# Substitutions in an antibody Fv against LsrG

The target was the autoinducer 2-degrading protein LsrG from Lacipirellulaceae: MIALSVKFDVAPEHVEAFRVAVLQHAKNSLGEEGCRRFDVCIDPEDAQRFFLYEMYDDKEALEVHRAADYFTKFGDTIENWVTDKDISLWKLASATAADAV

The starting Fv, numbered sequentially along each chain, was: VH: DVQLQESGPSLVKPSQTLSLTCSVTGDSMTSGLWSWIRKFPGNRLEYMGYVSSKGSTSYNPSLKSRISITRDTSKNQYYLDLNSVTTEDTATYYCANLSKGYWGQGTLVTVSA VL: DIVLTQSPATLSVTPGNSVSLSCRASQSILDSLHWYQQKSHESPRLLIKFANELQSGIPSRFSGSGSGTDFTLSINSVETEDFGMYFCQQRFYGPPTFGGGTKLEIK

Here is the predicted structure of the unmutated complex.
Amino acid sequence: MIALSVKFDVAPEHVEAFRVAVLQHAKNSLGEEGCRRFDVCIDPEDAQRFFLYEMYDDKEALEVHRAADYFTKFGDTIENWVTDKDISLWKLASATAADAV
Amino acid sequence: DVQLQESGPSLVKPSQTLSLTCSVTGDSMTSGLWSWIRKFPGNRLEYMGYVSSKGSTSYNPSLKSRISITRDTSKNQYYLDLNSVTTEDTATYYCANLSKGYWGQGTLVTVSA
Amino acid sequence: DIVLTQSPATLSVTPGNSVSLSCRASQSILDSLHWYQQKSHESPRLLIKFANELQSGIPSRFSGSGSGTDFTLSINSVETEDFGMYFCQQRFYGPPTFGGGTKLEIK
């Protein structure tokens, strides 16, 4: 199981459009056989900052995710809206979840 | 033992639709991506697209208006339809599941008047 | 699309010697680089996935290395059954793409 941490800084005039696009991207991603989690979080101190927490079965599942046509369309859509992007890959040491809210 | 087998015509005329079938034995197709890949003269390989075990599809943008990949789970088969072919579509066509390491033997399709 | 450039196009080797095949990506693909062998009249065969993960049933004389943009397939002590075409493939972004191949032939 692997975890992906993605942080976006979004230009202020594009924040609402980004929010709509990233939530649709999360829905599309959760339809994937190997995507187990896709959380979209907003920095409570800065509405321009987004944090995505994603979980995939393995590196092949992540390859499937990045190969999807909606992934490339999302990338193209947000390309000029995002001012900074940071991506980190993590190996999951343990998976413990409370009941979903 | 898993086997993928391509079938369909070996000769197609320009402007027609190329239709191929992949028959799968030894796997129930309940997981993974079921793909079509072609090899042109000169050894260039092109990934064409897939249908997933859940029926979702993804296509190479270079083919997007011409390609359709479908499946029939009751027959354990999946299909390629490529519309409006030209001589540049002459290639050996493979069905494949890359993550599972499955490849068919390939079928040569020639597009010629 | 991500372009993969394989070099050399043709590599001549005497059996028993070792060789290295190069694959260079037009942008970073991390470790999402896979190596295939295709002999005459056969389907491609996966040798290595994720740059360095040797597949079950593949001889240990095959190994892979690299990350980012520069990748290498190494064959120690080439055997006569190793001659054929070798392709790299990326699955990092967009449609998977393949390199143009390296033909490994007897010297």

All structures and effects on binding described here came from prediction, and none was measured.

## Mutant 1

Heavy S99→T + light L30→W + light Y93→Q was strongly favored by the calculation over the starting design and became the incumbent. In CDR-L1, L30 had made no consistent contact, whereas the larger tryptophan lay against target strand residues L4 and I87, plausibly covering hydrophobic surface. In CDR-L3, Q93 gave up the tyrosine's contacts with target F71 and T72 and only grazed R66. Heavy T99, in CDR-H3, brushed target V64 as well as E60. Tryptophan offered the clearest explanation, though its effect was not isolated.

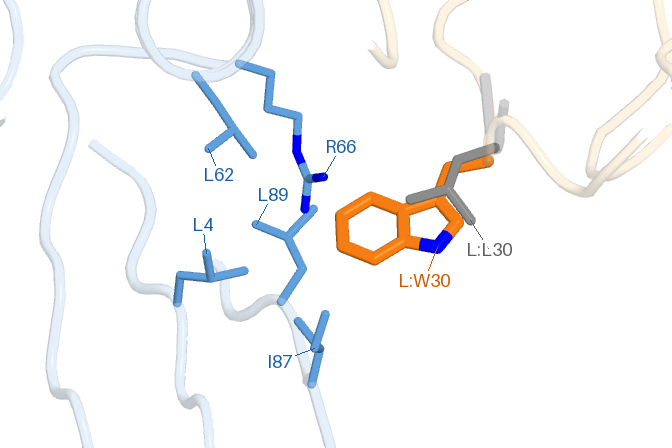
Light L30→W is shown with target L4, L62, R66, I87 and L89 (old side chain gray, new orange, target residues blue). Only one of the repeated predictions is pictured each time, with dashes for its possible hydrogen bonds; the description keeps to bonds found in a majority of the models.

## Mutant 2

Light K49→R + light F50→W ranked far worse than the incumbent. At framework position 49, arginine kept the salt bridge to target E60. In CDR-L2, tryptophan covered the same helical residues as phenylalanine: target K59, E60 and E63. The contacts did not explain the drop, although the larger side chains may have fitted less comfortably.

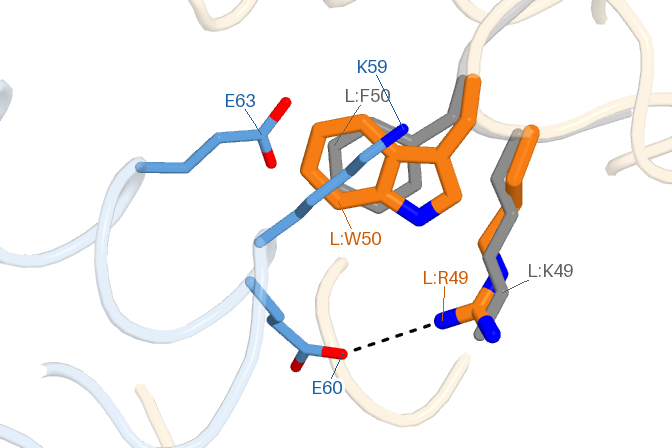
Light K49→R and F50→W appear beside target K59, E60 and E63.

## Mutant 3

Light D31→S + light R91→Q + light F92→Y was predicted to be strongly deleterious. Light S31 lost the aspartate's salt bridge to target K59, and light Q91 still touched target E63 but could not pair with its charge. Light Y92 rested against target R66 as phenylalanine had. Hydrogen bonds from light S32 to target E63 and from the heavy G32 backbone to target E33 also disappeared. Lost charge pairing was the likeliest cause.

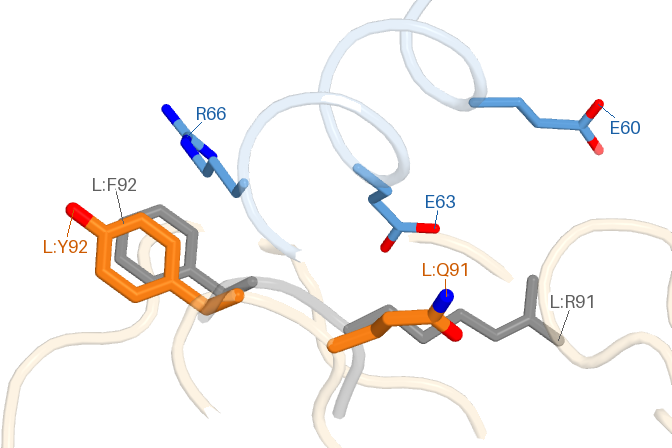
Light R91→Q and F92→Y are drawn with target E60, E63 and R66.

## Mutant 4

For light S32→G + light F92→P, the predicted effect was strongly negative. The complex could not be modelled reliably, so the new contacts were unknown. In the incumbent, light S32 donated a hydrogen bond to target E63 and light F92 leaned on target R66. Glycine lacks the hydroxyl, while proline lacks the aromatic ring and restricts the backbone, so either could have disturbed the fit.

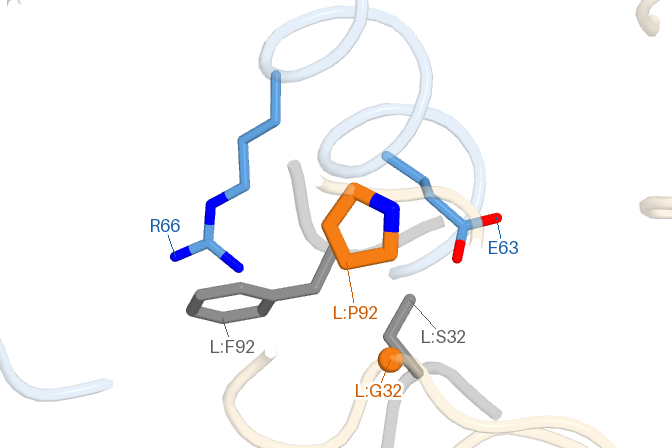
Light S32→G and F92→P are shown with target E63 and R66.

## Mutant 5

Light W30→L + light S32→N + light Q93→K was heavily disfavored by the calculation. Leucine lost the contacts with target L4 and I87, asparagine hydrogen-bonded to target R66 instead of E63, and lysine found no lasting partner. Heavy Y50 gained a hydrogen bond to the target A67 backbone and heavy T99 settled against target E60, but heavy G32 and S53 lost their bonds to target E33. The gains apparently could not offset losses on both chains.

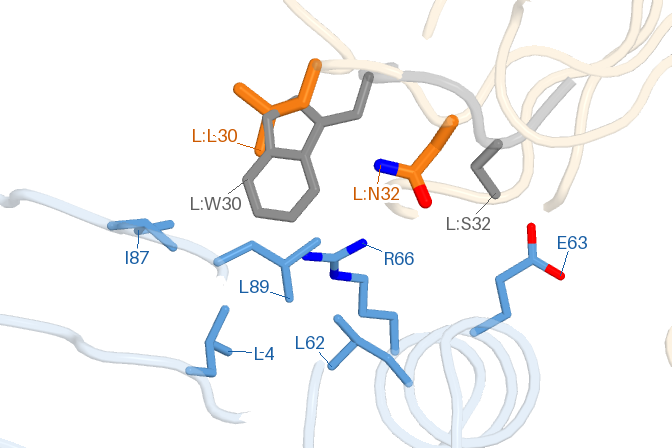
Light W30→L and S32→N appear with target L4, L62, E63, R66, I87 and L89.

## Mutant 6

Heavy T99→S + light W30→L, which restored two starting residues, ranked worse. Heavy S99 still skimmed target E60 but no longer reached V64. Light L30 left target L4 and I87 and only glanced off R66. This was the larger change in contacts, suggesting that position 30 benefited from tryptophan's reach and broad ring.

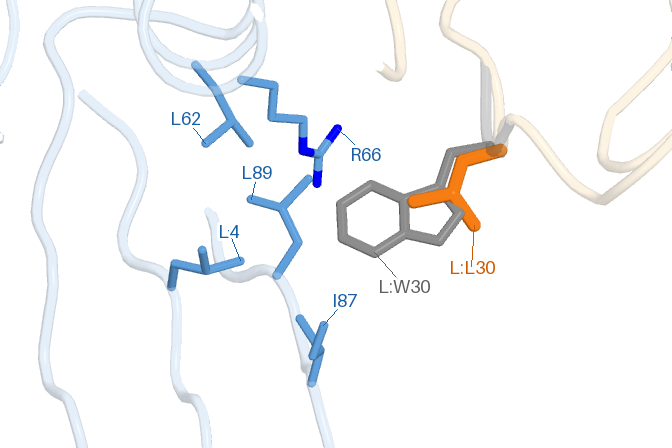
Light W30→L is drawn near target L4, L62, R66, I87 and L89.

## Mutant 7

Heavy T99→S + light P95→L was predicted to be beneficial and became the incumbent, retaining light W30 and Q93. Heavy S99 now sat firmly against target E60. Position 95, in CDR-L3, made no persistent target contact as either proline or leucine, so any contribution was presumably indirect, perhaps through loop shape.

Light W30 now lay against target R66 and I87, light Q93 met target F71, and heavy Y50 hydrogen-bonded to the target A67 backbone. Hydrogen bonds were lost from heavy G32 to target E33, heavy K54 to target G31 and heavy S58 to target A67. Since T99→S appeared in both this mutant and mutant 6, the earlier decline more probably came from losing tryptophan.

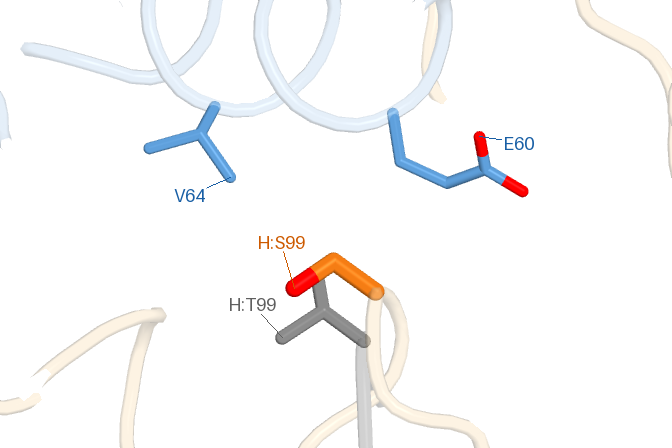
Heavy T99→S is shown beside target E60 and V64.

## Mutant 8

Heavy S58→M + light D31→E + light S32→K was expected to hurt greatly. No dependable binding mode emerged. The replaced residues had all made polar contacts: heavy S58, in CDR-H2, with target D69, light D31 with K59, and light S32 with E63. Methionine lacks serine's hydroxyl, and the longer glutamate and lysine may have overshot their partners despite carrying complementary charges.

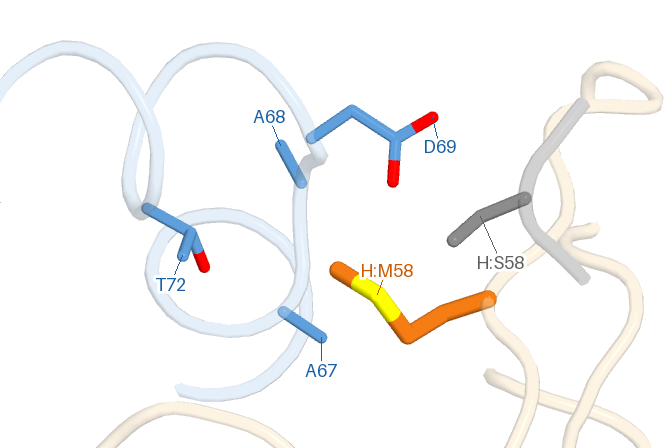
Heavy S58→M appears with target A67, A68, D69 and T72.

## Mutant 9

The calculation strongly disfavored light W30→E + light R91→Q. Glutamate only grazed target R66, where tryptophan had covered both R66 and I87. Glutamine again touched target E63 without a salt bridge. As in mutant 3, light S32 also lost its bond to E63, hinting that R91 helped organize that site. The heavy S53 bond to target E33 vanished too.

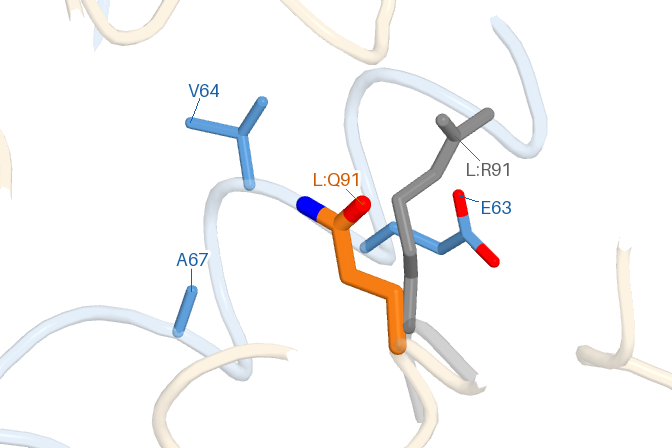
Light R91→Q is drawn with target E63, V64 and A67.

## Mutant 10

Heavy L33→P + heavy K54→V ranked far worse. Proline, in CDR-H1, preserved leucine's contact with target V64. Valine, in CDR-H2, lost lysine's contact with the target loop residue E33 and merely brushed G31, while neighboring heavy S53 lost its hydrogen bond to E33. A short nonpolar side chain probably suited this acidic spot poorly, though proline could also have distorted CDR-H1.

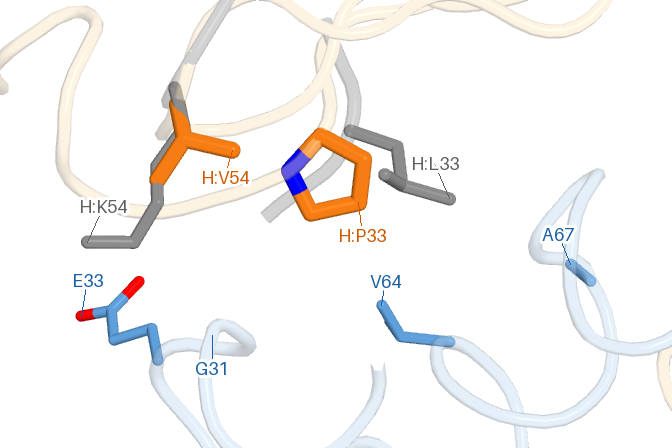
Heavy L33→P and K54→V are shown with target G31, E33, V64 and A67.

## Mutant 11

Heavy S58→K + heavy S99→Y + light R91→K was predicted to be roughly neutral, and the incumbent stayed. Heavy K58 replaced serine's hydrogen bond to target D69 with a salt bridge and also bonded to T72. Heavy Y99 lay against target E63 and V64 instead of E60. Light K91 kept the salt bridge to target E63, consistent with positive charge mattering more than arginine itself.

The light F92 backbone and light Q93 gained hydrogen bonds to target R66, but light W30 lost contact with it, and heavy S53 let go of target E33. Gains and losses may have cancelled.

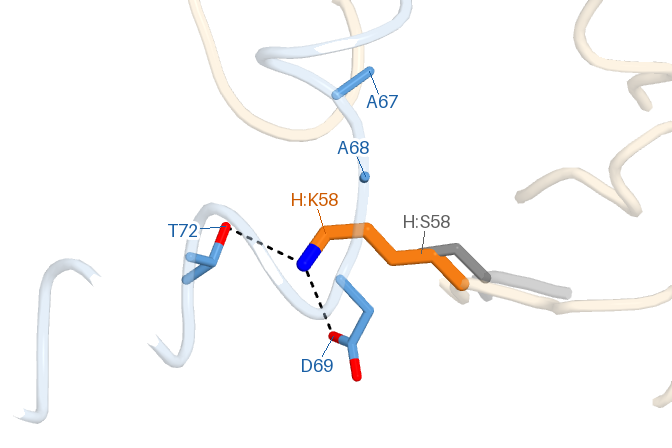
Heavy S58→K appears beside target A67, A68, D69 and T72.

## Mutant 12

Light G94→S + light L95→M had a negative predicted effect. Serine kept glycine's backbone hydrogen bond with the target R66 backbone, and methionine, like leucine, made no sustained target contact. Heavy K54 regained its bond to the target G31 backbone, but light Q93 lost target F71. A subtle change in CDR-L3 shape was a possible cause, since glycine permits backbone angles that serine resists.

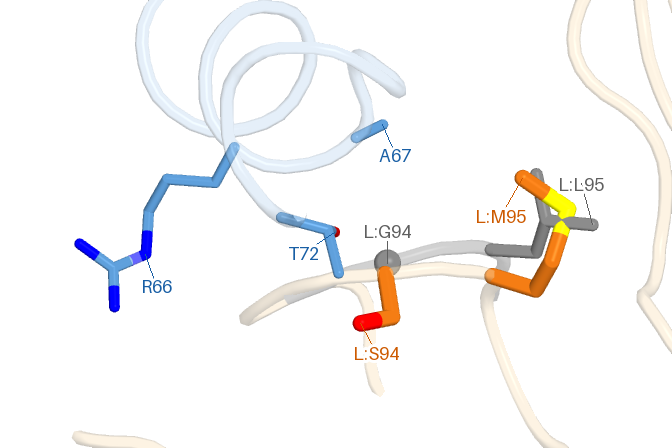
Light G94→S and L95→M are drawn with target R66, A67 and T72.

## Mutant 13

Heavy S99→K + light S32→A was expected to hurt substantially. Lysine stayed against target E60 and added a salt bridge to target D58, while heavy G32, K54 and S58 recovered the hydrogen bonds lost in mutant 7. Alanine, however, could not hydrogen-bond to target E63 and made only faint contact. The missing hydroxyl seemed to outweigh the additions, although a cost from lysine could not be excluded.

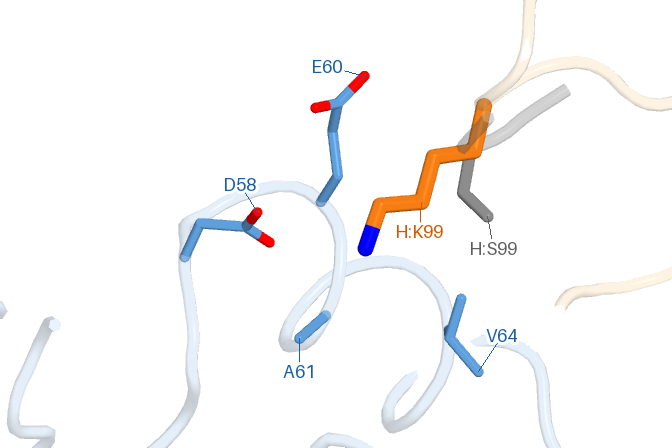
Heavy S99→K is shown among target D58, E60, A61 and V64.

## Mutant 14

Heavy T30→S + heavy L33→I + light F50→I ranked much worse. The conservative CDR-H1 substitutions preserved a marginal contact with target E33 and the contact with V64, respectively. Light I50 reached only target K59, whereas phenylalanine had also spanned E60 and E63, so the flat ring was probably missed. Heavy G32, K54 and S58 again recovered their hydrogen bonds, but heavy Y50 lost its bond to target A67, heavy S99 its close fit against E60, and light W30 its contact with R66.

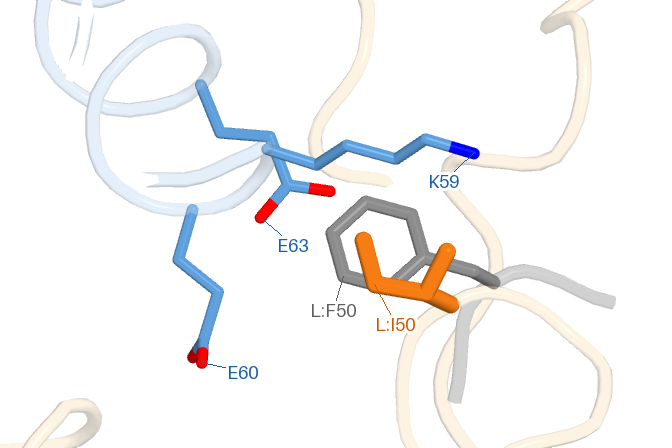
Light F50→I appears beside target K59, E60 and E63.

## Mutant 15

Light S32→K + light K49→H + light F92→E was predicted to be highly deleterious. The placement of the Fv was too uncertain to assign new contacts. Lysine removed the small hydroxyl facing target E63, the mostly uncharged histidine was a poor prospect for the salt bridge to E60, and glutamate replaced the ring beside R66. Any of these could have contributed.

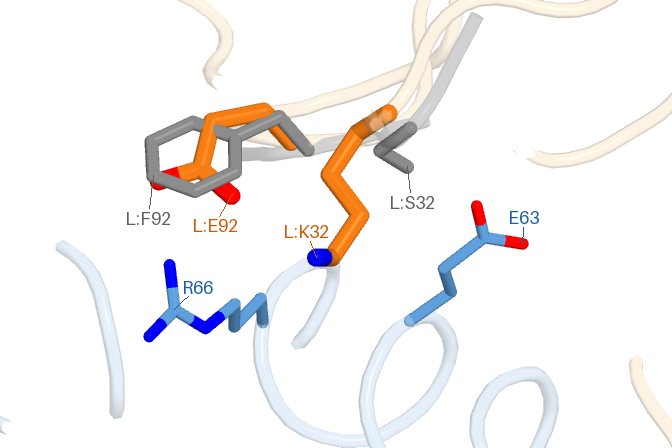
Light S32→K and F92→E, laid onto the incumbent's pose, are shown with target E63 and R66.

## What the predictions favored

Mutant 7 was the best design overall, ranking far better than the start with a confidently predicted interface. Its net substitutions were light L30→W + light Y93→Q + light P95→L, with heavy position 99 back at serine.

Its sequence was: VH: DVQLQESGPSLVKPSQTLSLTCSVTGDSMTSGLWSWIRKFPGNRLEYMGYVSSKGSTSYNPSLKSRISITRDTSKNQYYLDLNSVTTEDTATYYCANLSKGYWGQGTLVTVSA VL: DIVLTQSPATLSVTPGNSVSLSCRASQSIWDSLHWYQQKSHESPRLLIKFANELQSGIPSRFSGSGSGTDFTLSINSVETEDFGMYFCQQRFQGLPTFGGGTKLEIK

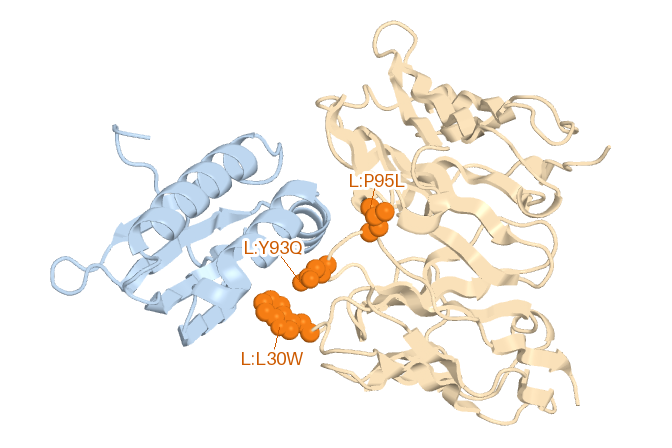
The final complex shows the target in pale blue, the Fv in pale orange and side chains that differ from the start as orange spheres.

The predictions favored close polar pairing with the target helix bearing K59, E60 and E63. Target E63 was central, engaging a small hydroxyl at light 32, histidine at light 34 and a positive charge at light 91, whether arginine or lysine. Light D31 paired with target K59 and light K49 with E60, while light F50 spanned this stretch of helix.

Beside that site, the favored design placed a large aromatic at light 30 against target R66 and I87, with light F92 and the G94 backbone also engaging R66, and light Q93 meeting F71. On the heavy chain, hydrophobic L33 covered target V64, S53 and K54 held E33, Y50 bonded to the A67 backbone, and a polar residue at 58 met D69.

Mutants that replaced light S32, F50 or W30, or neutralized light R91, were consistently disfavored, although each carried other substitutions too. The predictions thus argued against giving up these contacts, even in exchange for new salt bridges or hydrogen bonds elsewhere.